# Nanobody substitutions against a Vibrio DUF4174 protein

The target was a DUF4174 domain-containing protein from Vibrio, possibly a single domain of it. Its site combined a helical face with neighbouring strands and loops. The binder was a 119-residue nanobody, numbered sequentially along the chain rather than by an antibody scheme. All structures and binding effects came from computation, not experiment.

Target sequence: MTKASVTNVISKTLNALITSTVMFMILSVNSLHAYPAYSHSKALPHRSVIYFAPTEDSIVKEFLNEVLINNCQLDERDVVIMVIAESGYTVPAWLVEEFNLDAVTNSYGIPKGSHTAVLIGKDGKEKHRWSGKTDWSLITNIIDEMPMRQQEMQRQSSRCSI

Starting nanobody, the first working design: EVQLVESGGGLVQPGGSLRLSCAASGRTDSIYPMGWFRQAPGQEREFVALINWEDGLTDYSDSAKGRFTISRDNAKNTVYLQMNSLKPEDTGVYFCAALDLSSGFKGYWGQGTQVTVSS

Here is the predicted structure of the unmutated complex.
Amino acid sequence: MTKASVTNVISKTLNALITSTVMFMILSVNSLHAYPAYSHSKALPHRSVIYFAPTEDSIVKEFLNEVLINNCQLDERDVVIMVIAESGYTVPAWLVEEFNLDAVTNSYGIPKGSHTAVLIGKDGKEKHRWSGKTDWSLITNIIDEMPMRQQEMQRQSSRCSI
Amino acid sequence: EVQLVESGGGLVQPGGSLRLSCAASGRTDSIYPMGWFRQAPGQEREFVALINWEDGLTDYSDSAKGRFTISRDNAKNTVYLQMNSLKPEDTGVYFCAALDLSSGFKGYWGQGTQVTVSS
């Protein structure tokens, strides 16, 4: 084998490795853009609210209380709730072990130091975002206008209302 | 899985008192917050009271303030609702509810306990 032949083989192998690495990194970034929309034992589609915050402060604690208050409405709409704080606080706590939280936060363009939340549909796409206090009636109304939600309502009666 | 079991409901005269209990079992070390809801026939489920497990903060509906007290016993994984000065309007099925923070905020509900306030 000439020096030129060995250089061409190494270059082609290096280009293939670089291409695979770039594709993997692009897919990994795209997966981080896709909400971590799974449960460990249940791969059922769900909607999500991700509440981003600087730390576990009184605003976050109030948000968690509101999640319980509105739980029946959220549960019947298949909504999963998460909290991601810049301090490293997360709900659920296992998020830090499974996701790069800085990459998730940056992929949604969350301003540092803000209380910003995003609503994600069952298709994994952002449907709405807001800052500070949550308007749960608005959130449930946005969800109820989604085509898949309208089909769900035809098959199921609400257990939260008459 | 978390299981919630309510007890302590019953028939009481107006002005009387009842103490409801909600025992949590299963994976309870991630429960936060817990609370009580009620439902009268033909009505929506109504928030009554909640307690945050981590810091013990409480919140009450307007109808519960001053009459009801929510408390917890962490050793027993139990939440209590002390209901005083009961009125006929307090009649309904009382449900315990909890969020499981480890499962992405899955809500758990008890089967309910009937409270009837009637002379």

## 1. S102I+K106E

S102I+K106E left predicted affinity about as it was and was not retained. In CDR3, I102 preserved serine's backbone hydrogen bond with target W94, an interaction that need not depend on the side chain. Position 106 had no steady contact with either charge. New contacts from binder L101 to target A93 and binder F105 to target P92 brought no clear benefit.

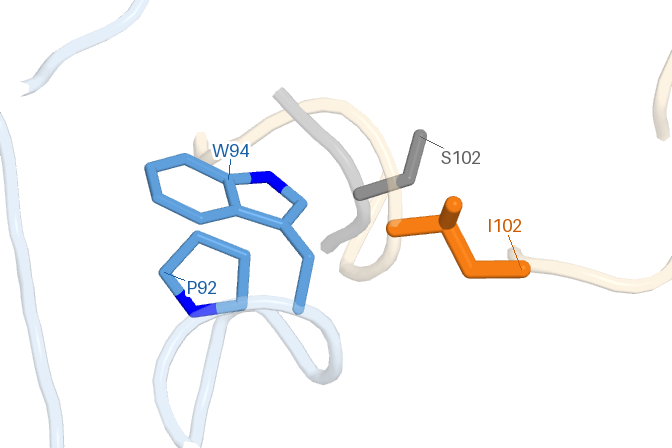
S102I is shown near target P92 and W94, with the old side chain gray, the new one orange and target residues blue. Here and below, any dashes link polar atoms that lie close in one sampled model; the description keeps to bonds found in a majority of the models.

## 2. M34V+F105V

The M34V+F105V variant showed improved predicted binding and became the working design. In CDR1, M34 had grazed target L68, whereas V34 made no steady contact. In CDR3, V105 kept phenylalanine's packing on target I81 and V91 but gave up L64. Valine evidently sufficed for this hydrophobic strand surface, although the contacts did not explain the gain.

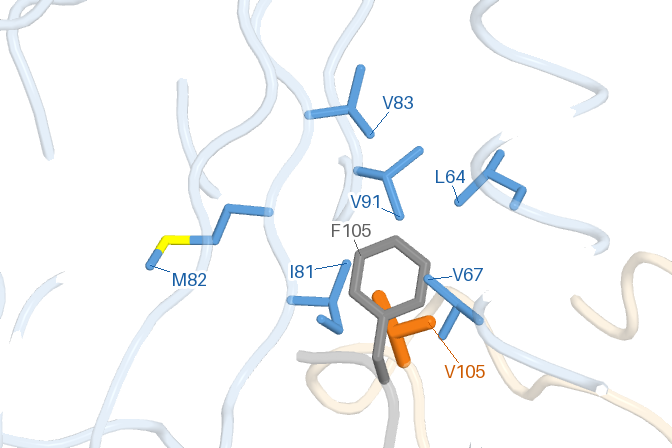
F105V is shown with target L64, V67, I81, M82, V83 and V91.

## 3. L50Q+V105Y

The L50Q+V105Y variant was predicted to engage the target less strongly than the working design and was dropped. CDR2 L50 had packed on target N65, but the polar glutamine only brushed N65 and L68. Y105 kept target I81 and V91, added L64, V67 and L68, and hydrogen-bonded to the L64 and I81 backbones. The pose shifted, however, and binder L99 and L101 lost target V67 and V91, respectively. The tyrosine may have gained its contacts at its neighbours' expense.

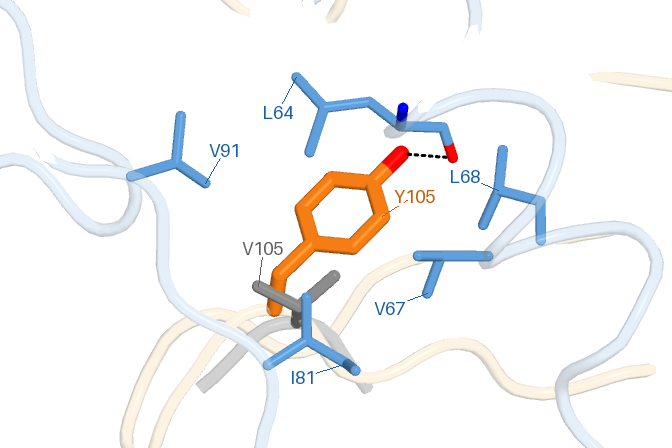
V105Y is shown with target L64, V67, L68, I81 and V91.

## 4. P33L+L99G

Against the target, P33L+L99G made for a worse predicted binder and was rejected. CDR1 position 33 packed on target N65 and L68 as either residue. CDR3 L99 had covered target L64, V67 and L68, while glycine scarcely reached L68. Uncovering this hydrophobic helical patch was the likelier cause.

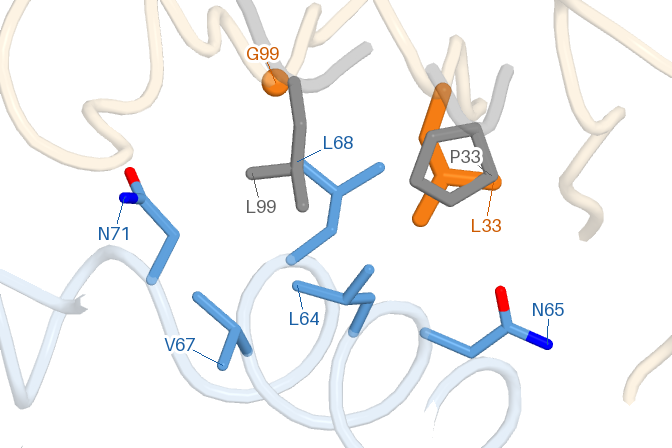
P33L and L99G are shown with target L64, N65, V67, L68 and N71.

## 5. P33Q+L57P

P33Q+L57P was expected to bind worse and was set aside. Proline's packing on target N65 and L68 gave way to faint glutamine contacts with L64, N65 and L68, and the pose shifted. CDR2 position 57 had no steady contact before or after. A polar side chain may have suited L68 poorly, though the new proline could also have distorted CDR2.

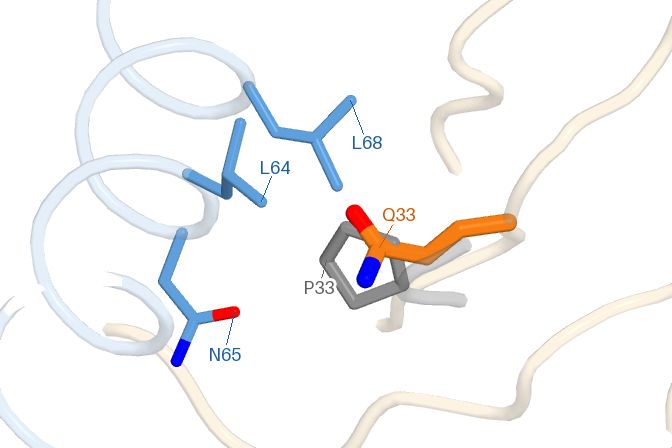
P33Q is shown with target L64, N65 and L68.

## 6. G104S+G107A

G104S+G107A boosted predicted affinity and was carried forward. G104 had lightly touched target V80, I81 and P92, and serine touched only P92. A107 turned glycine's marginal contact with target N71 into packing, and binder S103 gained a backbone hydrogen bond with target W94. Replacing two glycines may also have stiffened CDR3.

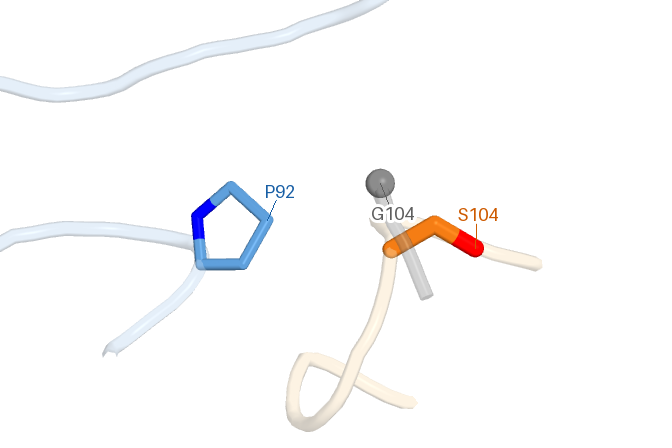
G104S is shown beside target P92.

## 7. L50I+A97L

L50I+A97L weakened predicted affinity and was not kept. Position 50 still packed on target N65 but exchanged I69 for L68. At the base of CDR3, L97 packed on target L68, which alanine had only grazed, while binder framework residue F37 lost that contact. The added bulk may simply have displaced an existing partner of L68.

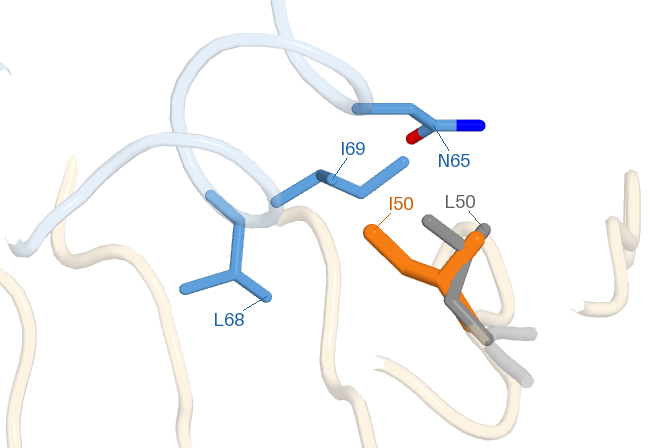
L50I is shown with target N65, L68 and I69.

## 8. E54L+D55V

The E54L+D55V variant showed reduced predicted binding and was discarded. In CDR2, L54 removed a like-charge approach to target E56 but made no steady contact. V55 replaced a salt bridge to target K61 with packing. Losing that pairing, or exposing two hydrophobic side chains, may have outweighed any relief of repulsion.

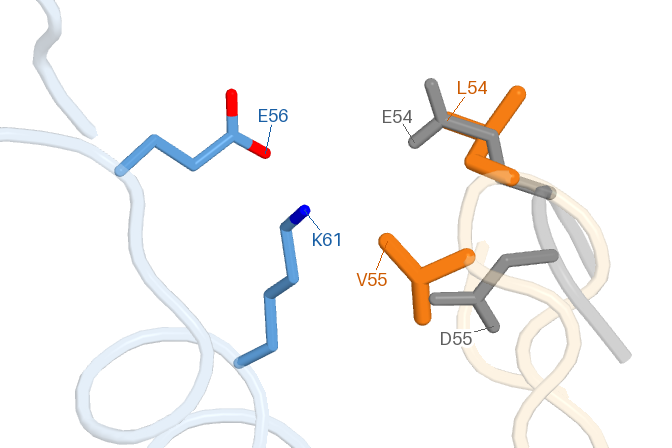
D55V and E54L are shown with target E56 and K61.

## 9. L57S+S103D

The L57S+S103D variant was predicted to engage the target about as strongly as the working design, which stayed in place. Position 57 again made no steady contact. D103 kept serine's backbone hydrogen bond with target W94 and added packing on target H40, without evident benefit.

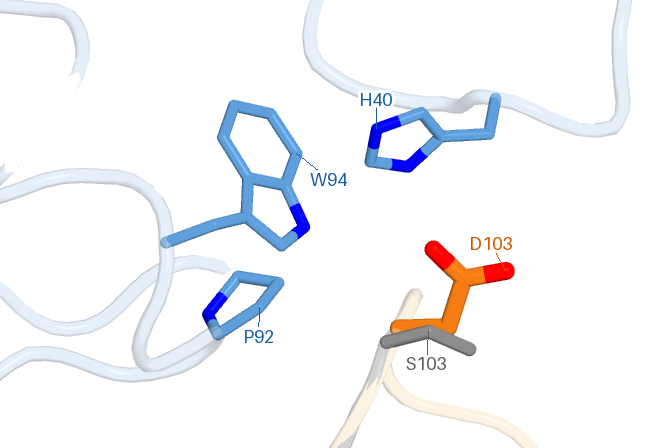
S103D is shown with target H40, P92 and W94.

## 10. Y32F+N52R

Y32F+N52R made for a better predicted binder and became the working design. CDR1 Y32 had only skimmed target K61, whereas phenylalanine packed on K61 and L64. CDR2 N52 had skimmed target N65, and the longer arginine packed on K61 and N65. Binder R45 also gained a backbone hydrogen bond with target C160. Fuller coverage of the helix apparently outweighed the costs: binder D55 lost its K61 salt bridge, binder P33 lost N65, and binder D59 approached the like-charged target E62.

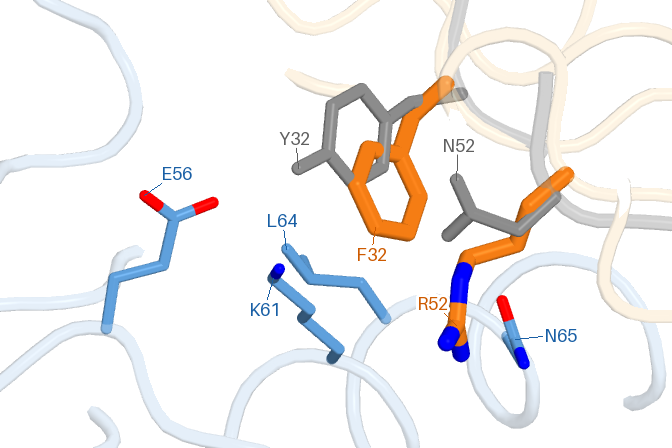
Y32F and N52R are shown with target E56, K61, L64 and N65.

## 11. L99A+S102W

L99A+S102W was expected to bind far worse and was rejected. Alanine replaced leucine's packing on target L64, V67 and L68 with a slight touch on L68. W102 packed on target A93, where serine had brushed P92, A93 and W94. As in design 4, shortening residue 99 probably left the helical patch underfilled.

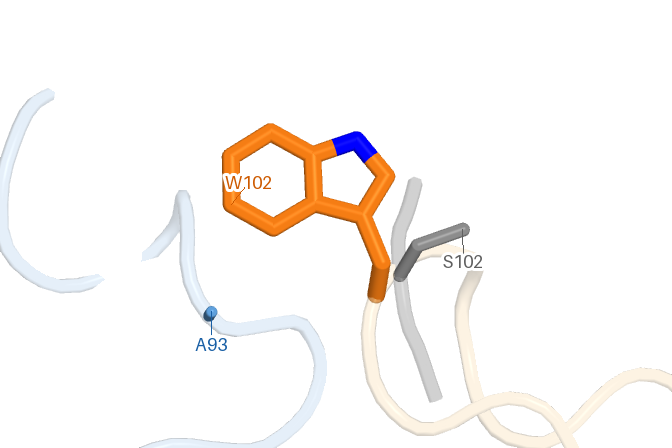
S102W is shown beside target A93.

## 12. L57Q+L99F

L57Q+L99F severely compromised predicted affinity and was dropped. Position 57 lost a faint contact with target N65. F99 held target V67 and L68 but lost L64, as did binder L101. Binder R45 lost its bond to target C160, although L101 gained one to the target A93 backbone. Hydrophobicity alone seemed insufficient at 99, where a flat ring may have fitted less well than leucine.

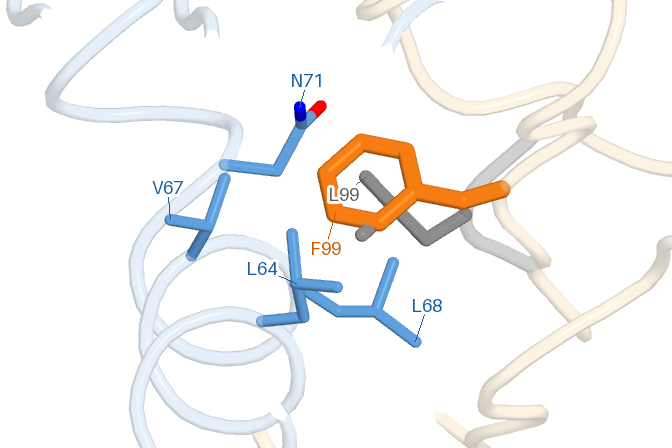
L99F is shown with target L64, V67, L68 and N71.

## 13. F32Y+A97V

F32Y+A97V lowered predicted affinity and was not retained. Tyrosine packed on target K61 and L64 just as phenylalanine had. V97 turned alanine's light touch on target L68 into packing, and binder L50 also reached L68, but binder F37 lost it. This echoed design 7 and suggested crowding at 97, though a cost from the tyrosine hydroxyl could not be excluded.

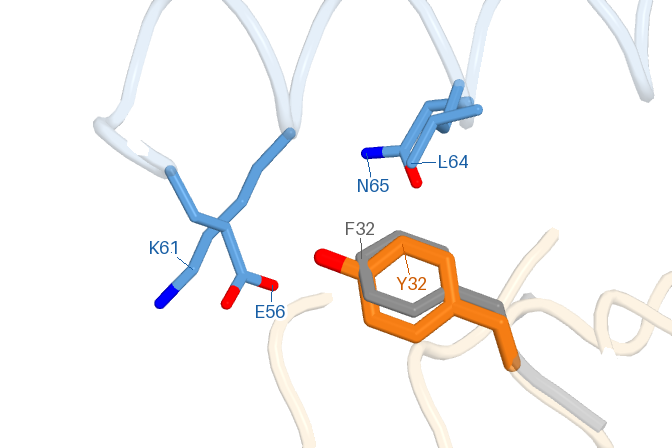
F32Y is shown with target E56, K61, L64 and N65.

## 14. V34A+V105G

The V34A+V105G variant showed essentially unchanged predicted binding and was not adopted. Position 34 remained marginal to target L68. G105 gave up packing on target I81 and V91 but made a backbone hydrogen bond with N71. Binder S104 bonded to the target I81 backbone and binder P33 regained target N65, while binder S103 lost its bond to target W94. These exchanges may have balanced out.

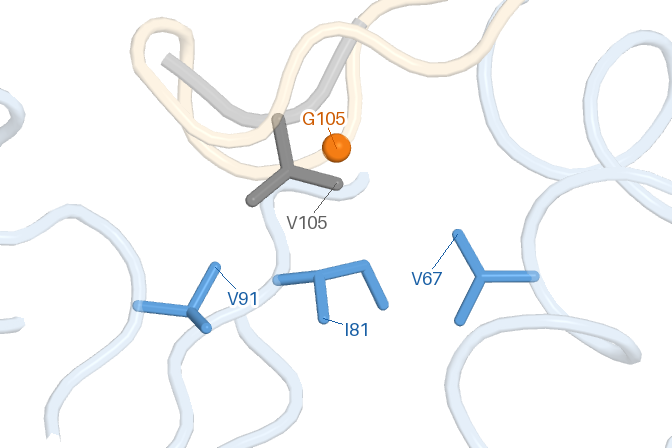
V105G is shown with target V67, I81 and V91.

## 15. P33V+L57V

The P33V+L57V variant was predicted to engage the target more strongly than the working design and replaced it. V33 packed on target L68, as proline had, and V57 lost leucine's faint contact with target N65. The contacts did not explain the improvement.

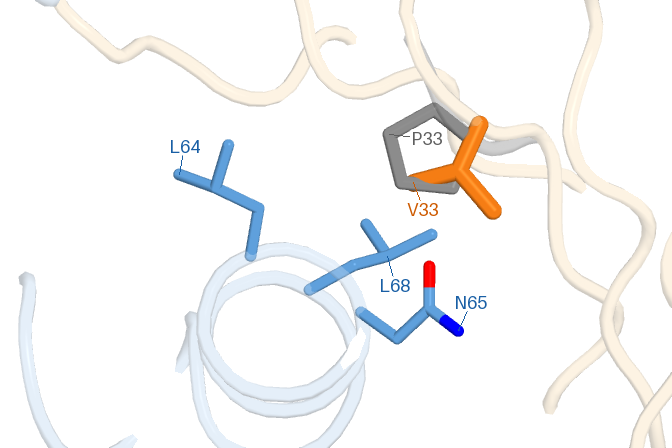
P33V is shown with target L64, N65 and L68.

## 16. L99G+S103R

L99G+S103R made for a far worse predicted binder and was rejected. Glycine reduced leucine's packing on target V67 and L68 to a trace on L68. R103 lost the backbone hydrogen bond with target W94, and binder R52 lost target N65. A new salt bridge from binder E54 to target K61 and packing of binder V105 on target V67 did not compensate. Loss of L99 was again the leading suspect.

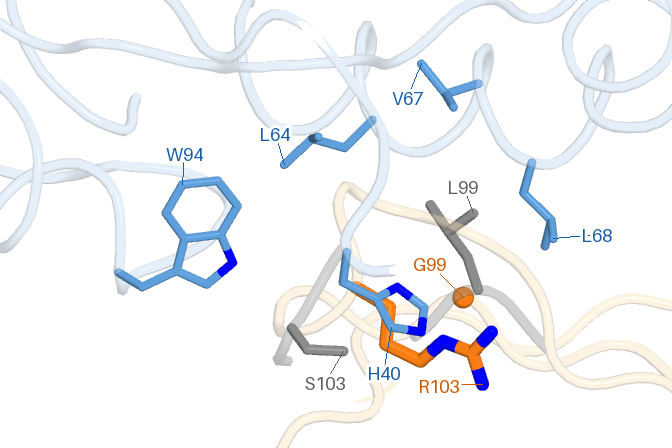
L99G and S103R are shown with target H40, L64, V67, L68 and W94.

## Final design and target preferences

Design 15 was the best overall, with a confidently modelled interface and far better predicted binding than the start. It carried Y32F+P33V+M34V+N52R+L57V+G104S+F105V+G107A.

Final nanobody: EVQLVESGGGLVQPGGSLRLSCAASGRTDSIFVVGWFRQAPGQEREFVALIRWEDGVTDYSDSAKGRFTISRDNAKNTVYLQMNSLKPEDTGVYFCAALDLSSSVKAYWGQGTQVTVSS

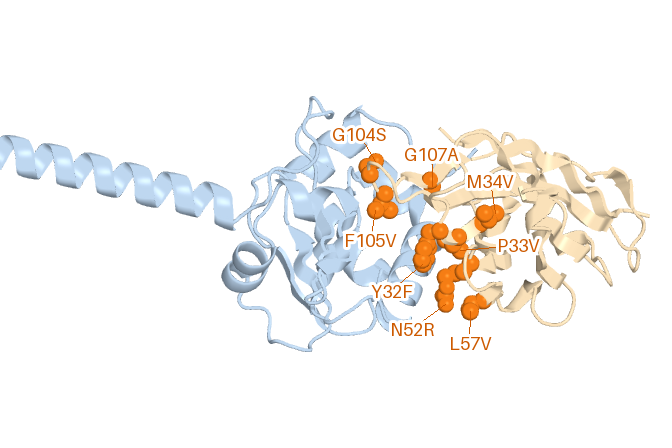
The final complex is shown with the target pale blue, the binder pale orange and side chains that differ from the start as orange spheres.

Because substitutions came in pairs, individual preferences remained inferences. The predictions favored well-fitted hydrophobic coverage of target L64, V67, L68 and I69, supplied by binder F32, V33, F37, F47, L50, L99 and L101. Leucine at 99 had the strongest support, since every variant replacing it fared worse. The long binder R52 side chain extended coverage over target K61 and N65.

Around this core, the predictions favored compact CDR3 residues, with V105 on target I81, A107 on target N71 and serines at 103 and 104. Hydrogen bonds linked binder S103 to target W94, binder W109 to target N71, and binder Q39 and R45 to the target C160 backbone.

The predictions argued against shrinking or aromatizing binder residue 99, enlarging A97, placing glutamine at 33 or 50, and making both 54 and 55 hydrophobic. They favored preserving the packing around target L68 over adding contacts that displaced it.